# Design review: a minibinder for an AcrR family regulator

The target was an AcrR family transcriptional regulator from Actinomycetes. Its binding site combined a helical surface, an adjoining loop and the C-terminal tail. All structures and binding outcomes here were computed, and none was measured.

Target sequence: MARKAPRHAEAERNDQALLIAAKQVLKAEGARASVAAIAARAGVGMATVYRRYRTKEEFFQRLCVLALEQWIKAAEEGLRMDDPWGGLVHYVSAALDFGGGSLGSLAGTVPVSEEMAEAFTRSEGLWHSLVARAHEAGVLRADVTSVDIDLLIEQLGQASLVEHLARQGRTEHLDEARGARQRMIMIALDGLRPGHPSLPAPPPPTDLLSRRWSM

Starting minibinder, 63 residues: MTRPDRILKEHADENKPFIKKALKKLRKIGGDDSDDEVTDDEVFAAVVRFFWKLTNPNSSALE

The predicted pose of the binder on its target:
């Protein structure tokens, strides 16, 4: 097993801090977010950022790659589990814990780099492998597709009672809300198991998510 | 002007060659070795998938 060089480990820690900060700053400020604001929130010096990225565009392209790498890591961890069902549950659960915020304001404004395209391709391939393995093992109901699970992740990840209570500073209710969310997630995931009544309607088309936005 | 669908469509058009290359790689990973052209609808769907991964999950336990 290869050991990371000291410089690579520091760069990785800085990248994670920058991703966390960027999600928060971009959610609050949108496209007007500055590199300086992100760096300051991350505790990373501007010299460190510009030593690695010559432009705001290059920096934002890297943030997109880092976000995709969260999905890749979750899928790789899931695929390494011997239990195909456990691997699928791990992926969904890990995704729901990526943390608050969003890089959504970067989508559509940052040119696609080759690194972004490679990360996207890998993330999609691993996701399809997770679903395929679960189907082949008979642990995922045959009438469920990856699109159904994508939609489930989206719905389970929506702002919730947990966020509402957190804004109000109610710590004891926050723990109860987290527990209720965990129960909701487990109930929803159990519905993906075989042995339930047939789902209504045909499986969604692979492009259903894109149909939400006009072409 | 601020609608996501307009922004994502412009993004797809601006980045089409890279997206088509990525989709051809993905087809090969899935065992599809065909030479079929990647359609504009497929490019748009990939951009939407990319946007989805950057925006989801949108909230955390503490959002």
């Amino acid at each position: 097993m290869a050991r990371k060089a000291p410089r690579h480990a520091e760069a990785e820690r800085n990248d994670q801090a920058l991703l966390i900060a960027a999600k928060q700053v971009l959610k609050a400020e949108g496209a007007r977010a500055s590199v300086a604001a992100i760096a300051a929130r991350a505790g990373v010096g501007m010299a460190t950022v510009y030593r690695r990225y010559r432009t705001k565009e290059e920096f934002f392209q890297r943030l997109c790659v880092l976000a995709l790498e969260q999905w890749i890591k979750a899928a790789e961890e899931g695929l390494r589990m011997d239990d195909p069902w456990g691997g699928l549950v791990h992926y969904v659960s890990a995704a729901l814990d990526f943390g608050g915020g969003s890089l959504g304001s970067l989508a559509g404004t940052v040119p696609v780099s080759e690194e972004m395209a490679e990360a996207f391709t890998r993330s999609e391939g691993l996701w399809h492998s997770l679903v395929a393995r679960a189907h082949e093992a008979g642990v995922l109901r045959a009438d469920v597709t990856s699109v159904d699970i994508d939609l489930l992740i989206e719905q389970l990840g929506q702002a919730s009672l947990v966020e509402h209570l957190a804004r109000q500073g109610r710590t004891e209710h926050l723990d109860e809300a987290r527990g209720a969310r965990q129960r909701m997630i487990m109930i929803a995931l159990d519905g993906l198991r075989p042995g339930h009544p047939s789902l209504p309607a045909p499986p969604p088309p692979t492009d259903l998510l894109s149909r939400r936005w006009s072409m | 002007m601020t609608r996501p669908d307009r922004i994502l469509k412009e993004h797809a058009d601006e980045n089409k060659p890279f997206i088509k290359k990525a989709l051809k790689k993905l087809r090969k990973i899935g065992g599809d070795d065909s030479d079929d052209e990647v359609t504009d609808d497929e490019v748009f769907a990939a951009v939407v998938r990319f946007f989805w991964k950057l925006t989801n999950p949108n909230s955390s336990a503490l959002e």

The starting binder's first helix ran past target Trp213, Gly108, Val112 and Thr121. Its second helix met hydrophobic target residues, including Leu68, Trp71 and Phe120, and the acidic Glu124, Asp150 and Glu154, before giving way to a C-terminal loop. Each candidate was made from the running best and compared with it.

## 1. D41G/N56R/L62Y

Consider D41G/N56R/L62Y: relative to the starting design, predicted affinity was lowered. Binder Asp41, in the second helix, had no stable target partner. In the loop, Asn56 had rested against target Glu154, and Leu62 had grazed target Ala166 and Arg178. The candidate could not be placed reliably on the target, so its contacts offered no explanation. The edits were dropped.

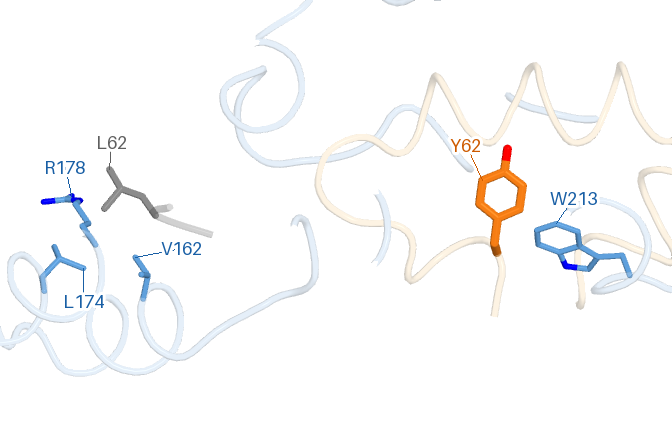
L62Y overlaid on the earlier pose, with the old side chain gray, the new one orange, and target Val162, Leu174, Arg178 and Trp213 blue. These views use one predicted model apiece and draw its polar contacts as dashes; the text goes by what most predictions agree on, which may be fewer bonds.

## 2. E63K

E63K was predicted to be unfavorable for binding. It reversed the side-chain charge of the binder's last residue, which had made no lasting target contact. This candidate's binding geometry was also uncertain, leaving the loss unexplained. The starting design remained the running best.

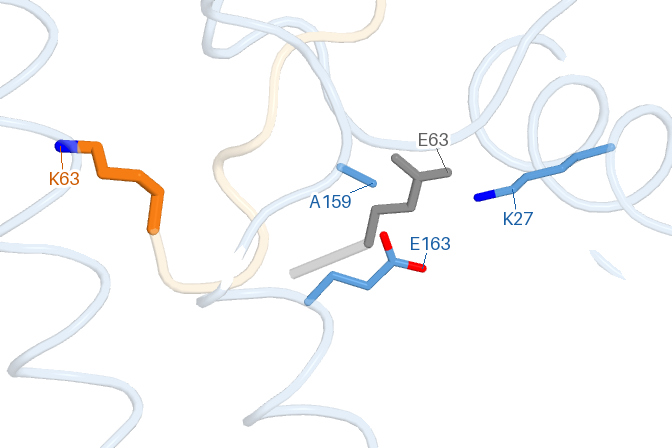
E63K overlaid on the earlier pose, with target Lys27, Ala159 and Glu163.

## 3. F18I

Checked in silico, F18I looked like a large upgrade. In the binder's first helix, Phe18 had only skimmed target Val112, Glu114 and Ala117. Ile18 settled against these residues and Ser113, where the target's loop entered a helix. The compact, branched side chain probably fitted this junction better than a broad aromatic ring. This candidate became the running best.

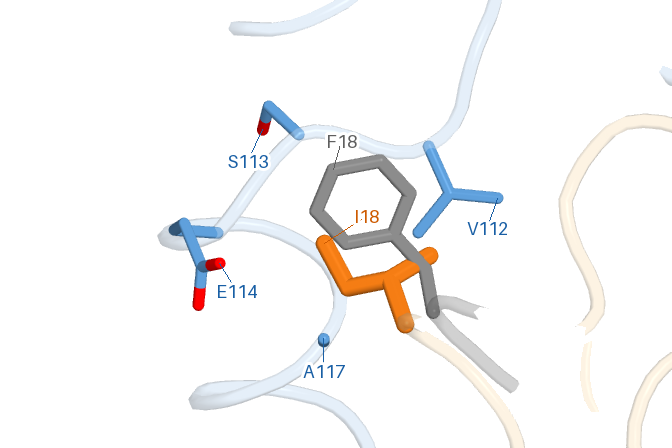
F18I beside target Val112, Ser113, Glu114 and Ala117.

## 4. E10K/F51V/P57G

With E10K/F51V/P57G, predicted affinity rose above the running best. Binder position 10 had no steady partner before or after. In the second helix, Val51 kept target Ala107 but gave up the phenylalanine's contacts with Gly104 and Trp213. Binder Pro57 had lain against target Trp71, Ala95 and Leu96, whereas glycine only brushed Trp71 and Glu154.

Elsewhere, hydrogen bonds formed from binder His11 to the target Gly108 backbone and from binder Ser59 to target Glu154, while those to target Gly157 and Glu163 disappeared. A more flexible loop may have helped the binder resettle, but no edit was isolated. All three were carried forward.

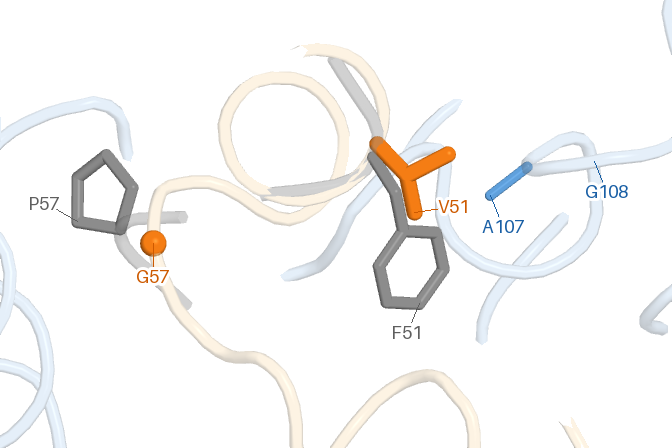
P57G and F51V with target Ala107 and Gly108, the old binder overlaid on the new pose.

## 5. I29Y/F50L

I29Y/F50L was neutral for modelled binding. Binder Ile29, late in the first helix, had scarcely reached target Thr121; tyrosine met Gly125 and hydrogen-bonded to Ser129. Binder Leu50 kept target Leu68 and Phe120 but lost Met116. The gain and loss may have cancelled, or neither mattered much. Neither edit was kept.

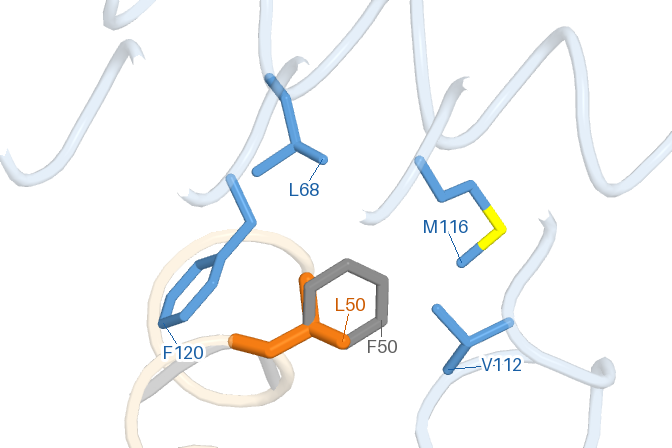
F50L among target Leu68, Val112, Met116 and Phe120.

## 6. L26F/L54D/G57L

In silico, L26F/L54D/G57L looked like a downgrade. Binder Asp54 preserved the backbone hydrogen bond to target Leu103 but lost leucine's packing against Cys64 and Leu103. Binder Phe26 traded target Glu124 for Thr121 and Gly125, and Leu57 made fuller contact than glycine, meeting target Trp71, Ile153 and Glu154. A carboxylate in a hydrophobic patch was a plausible cost, though the other edits could have contributed. The set was discarded.

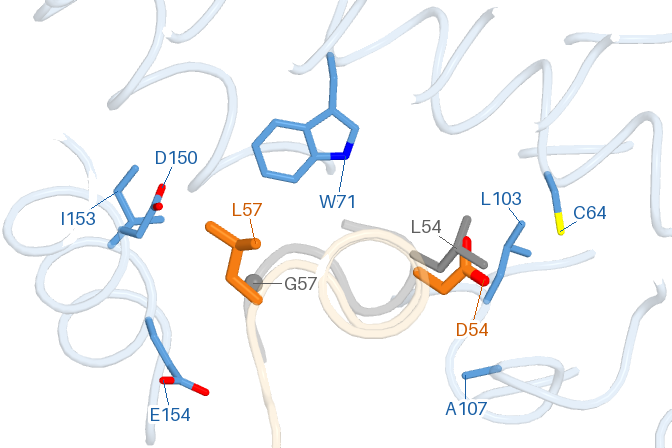
L54D and G57L with target Cys64, Trp71, Leu103, Ile153 and Glu154.

## 7. F44Y/V51W/N56W

Consider F44Y/V51W/N56W: predicted affinity was neither raised nor lowered. Binder Tyr44 retained target Ser210 but lost Trp213 and Ser214. Binder Trp51 reached beyond target Ala107 to Cys64 and Leu106. Binder Trp56 exchanged hydrogen bonds to the target Gly99 and Gly101 backbones for one to Gln70 and broad packing around Trp71 and Phe98. The added bulk brought no net benefit, and the running best stood.

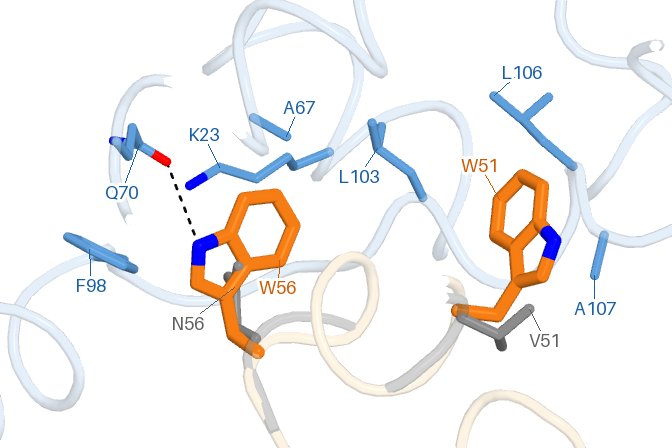
N56W and V51W with target Lys23, Ala67, Gln70, Phe98, Leu103, Leu106 and Ala107.

## 8. I7M/I18G/F44Q

I7M/I18G/F44Q was strongly unfavorable for predicted binding. Binder Met7 still met target Gly108, but Gly18 lost the whole patch around target Val112 and Ala117. Binder Gln44 only grazed target Trp213, where phenylalanine had covered Ser210, Trp213 and Ser214. Lost packing at either position, along with glycine's tendency to loosen a helix, could explain the drop. None of the edits was retained.

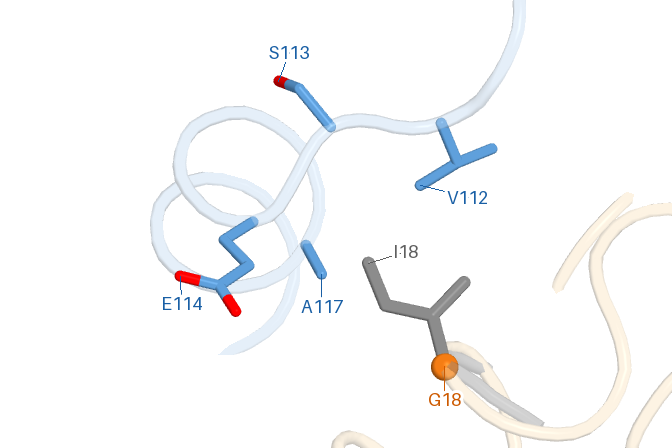
I18G opposite target Val112, Ser113, Glu114 and Ala117.

## 9. F44N/W52I

Checked computationally, F44N/W52I looked like a step down. Binder Trp52 had spanned target Trp71, Asp150, Ile153 and Leu209 while hydrogen-bonding to Glu154; isoleucine merely leaned on Glu154. Binder Asn44 kept target Ser210 and Trp213, but binder Arg49 lost its salt bridge to target Asp150. Losing the indole's reach and hydrogen bond was a likely, though unisolated, cause. Both edits were dropped.

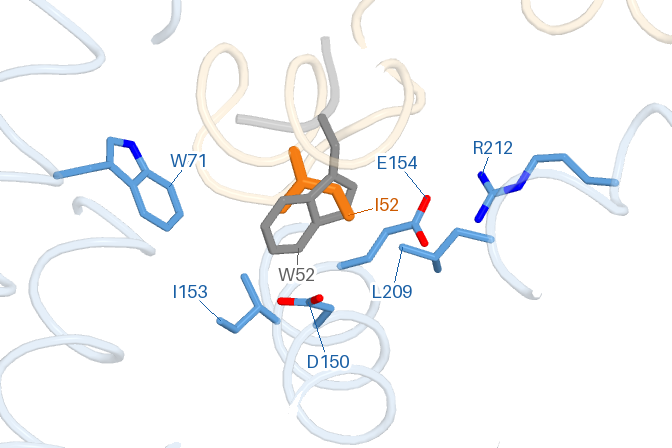
W52I among target Trp71, Asp150, Ile153, Glu154, Leu209 and Arg212.

## 10. S59D

With S59D, computed affinity stayed about level with the running best. Ser59, in the binder's loop, had hydrogen-bonded to target Glu154 and Arg212 and touched Trp213. Aspartate made only glancing contact with target Gln158, which suggested that the serine's bonds had contributed little net stability. The edit was not kept.

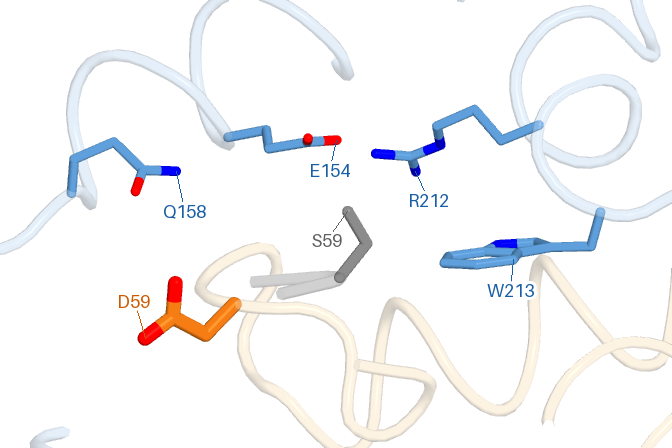
S59D near target Glu154, Gln158, Arg212 and Trp213.

## 11. A46K/S59K

A46K/S59K was computed to be unfavorable for binding. Binder Lys46 sat against target Phe120, as alanine had. Binder Lys59 replaced the serine's hydrogen bonds with bonds to the target backbone at Trp213 and Met215. Elsewhere, contacts shifted, and binder Ala22 lost its backbone hydrogen bond to target Thr121. Neither lysine found a salt bridge, but the contacts gave no clear cause. The running best was unchanged.

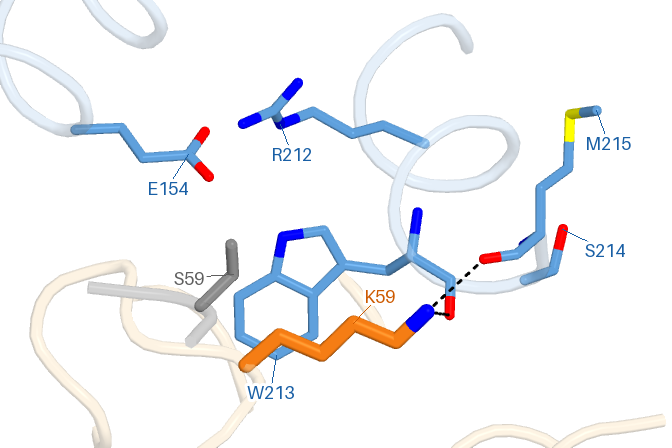
S59K with target Glu154, Arg212, Trp213, Ser214 and Met215.

## 12. R49K

Checked in silico, R49K looked like a wash. In the binder's second helix, lysine preserved arginine's salt bridges to target Glu124 and Asp150 and its contact with Phe120, while adding Leu209. Either long, positively charged side chain apparently suited this acidic spot. Binder Arg49 stayed.

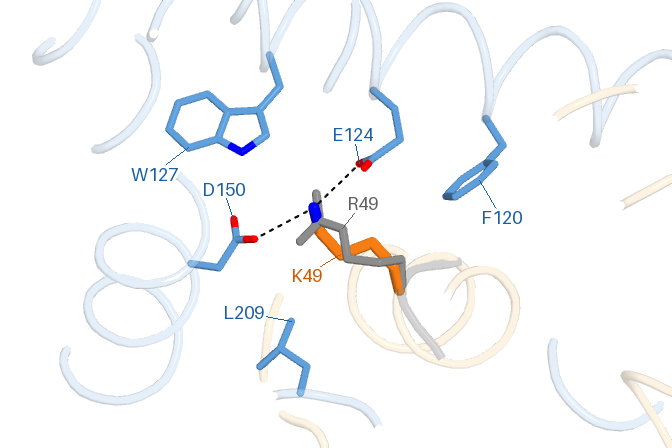
R49K among target Phe120, Glu124, Trp127, Asp150 and Leu209.

## 13. F50L/W52R/S59P

Consider F50L/W52R/S59P: expected affinity was about the same as for the running best. Binder Leu50 again lost target Met116, and Pro59 kept target Trp213 without the serine's hydrogen bonds. Binder Arg52 lost target Trp71, Ile153 and Glu154 but still reached Leu209 and formed a salt bridge to Asp150, as binder Arg49 lost its own to that residue. Arginine's length and charge may have made up for the indole, or proline may have offset a loss. The set was not adopted.

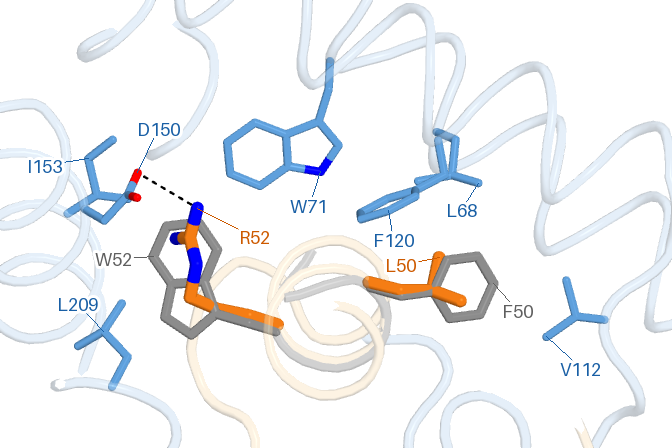
W52R and F50L with target Leu68, Trp71, Phe120, Asp150, Ile153 and Leu209.

## 14. K25R/R49P

K25R/R49P was highly unfavorable for modelled binding. Binder Arg25 maintained the contact with target Thr121. Binder Pro49 still touched target Phe120 but lost the salt bridges to Glu124 and Asp150, and nearby binder Phe44 and Ala46 lost packing too. Proline probably did the damage by removing the charge and distorting the second helix, although it was not tested alone. Both edits were discarded.

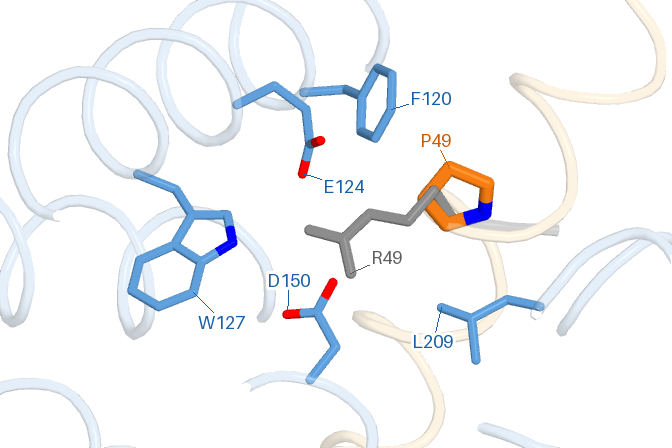
R49P facing target Phe120, Glu124, Trp127, Asp150 and Leu209.

## 15. D5Q/S59P

In silico, D5Q/S59P looked like an upgrade. Early in the binder's first helix, Asp5 had contacted target Trp213; the longer, neutral glutamine added Met215 and a hydrogen bond to the Ser214 backbone. Binder Pro59 gave up the serine's hydrogen bonds and nestled against target Glu154 and Trp213. A better hold on the target's tail, a stiffer binder loop, or both could have helped. This candidate became the running best.

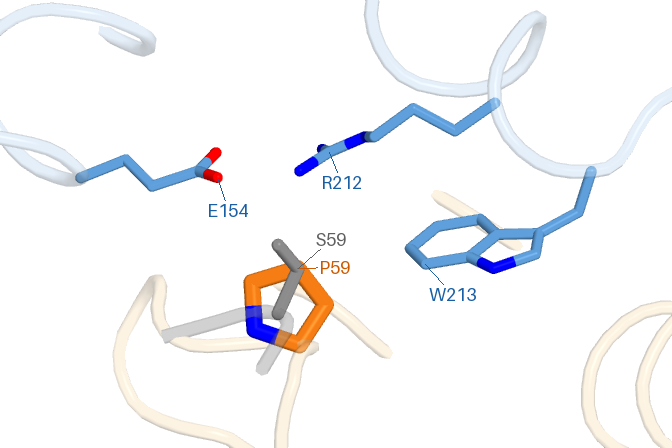
S59P beside target Glu154, Arg212 and Trp213.

## 16. W52H/P59G

With W52H/P59G, predicted affinity fell below the running best. Binder His52 hardly reached target Asp150 and Glu154, losing tryptophan's broad packing and hydrogen bond. Binder Gly59 only skimmed the surface that proline had occupied. Both smaller residues probably left the region around target Glu154 poorly filled, and their effects could not be separated. Neither was kept.

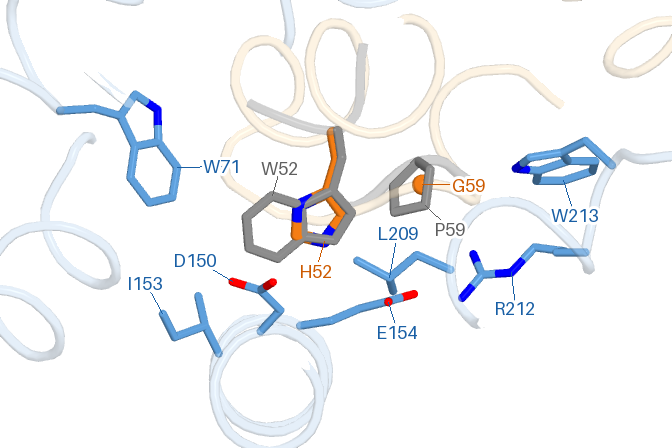
W52H and P59G with target Trp71, Asp150, Ile153, Glu154, Leu209, Arg212 and Trp213.

## 17. G30L

G30L was predicted to be neutral for binding. Gly30, late in the binder's first helix, had no persistent partner, while leucine reached target His128. This peripheral contact apparently added too little to matter, and glycine stayed.

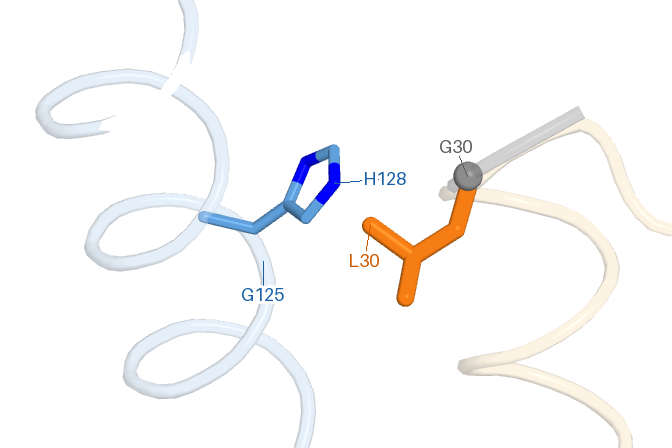
G30L near target Gly125 and His128.

## 18. T55V/N56G

Checked computationally, T55V/N56G looked like a wash. Binder Val55 exchanged a backbone hydrogen bond with target Gly101 for packing against Ser102 and Gly104. Binder Gly56 lost asparagine's hydrogen bonds to the target backbone at Phe98, Gly99 and Gly100, keeping only faint contacts. Those bonds may have been worth little against competing water, or new packing may have compensated. The edits were not carried forward.

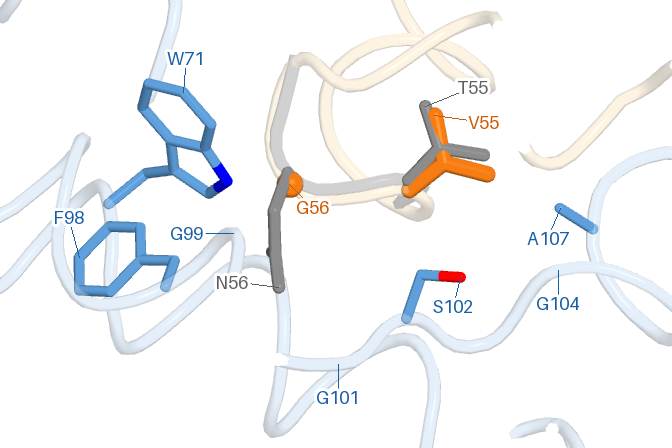
N56G and T55V with target Trp71, Phe98, Gly99, Gly101, Ser102 and Gly104.

## The overall best design

Candidate 15 was the overall best, carrying D5Q/E10K/F18I/F51V/P57G/S59P. Its predicted binding was far better than the starting design's, and its interface was modelled with confidence.

Final sequence: MTRPQRILKKHADENKPIIKKALKKLRKIGGDDSDDEVTDDEVFAAVVRFVWKLTNGNPSALE

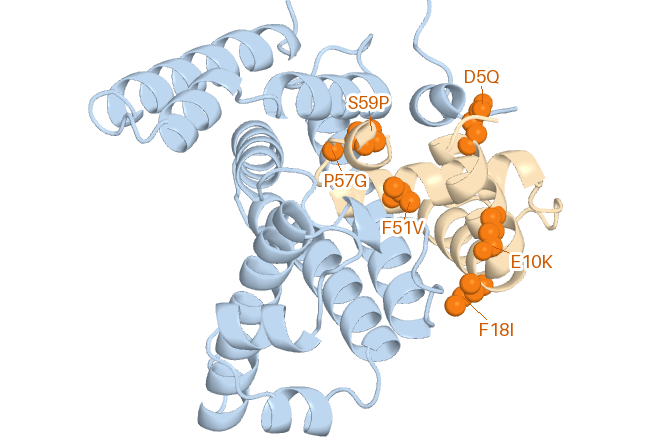
The final complex, with the target pale blue, the binder pale orange, and side chains that differ from the start as orange spheres.

## What the predictions favored

The predictions favored a second helix that matched both the hydrophobic and the acidic parts of the site. Binder position 49 suited arginine or lysine, bridging target Glu124 and Asp150. Position 52 suited a long side chain with a hydrogen-bond donor: tryptophan reached target Trp71, Glu154 and Leu209, and arginine was tolerated in one combination. Hydrophobic residues at binder 50 and 54 covered target Cys64, Leu68 and Phe120. Binder Lys53 paired with target Glu124, though it was never varied.

On the first helix, the clearest preference was isoleucine at 18, the only edit to improve predicted binding alone. The target's tail around Trp213 was held by binder Gln5, Leu8, Phe44, Val48 and Pro59. Gln5 and Pro59 were favored as a pair, and Lys10, Val51 and Gly57 only as a group.

The predictions disfavored candidates with glycine at binder 18, proline at 49, isoleucine or histidine at 52, aspartate at 54, or an amide side chain at 44, although each came with other edits. Extra bulk at 29, 30, 51 and 56 brought no net gain, and the loop's hydrogen bonds appeared replaceable. Overall, they favored close hydrophobic fit and a positive charge between the target's acids, presented on unbroken helices.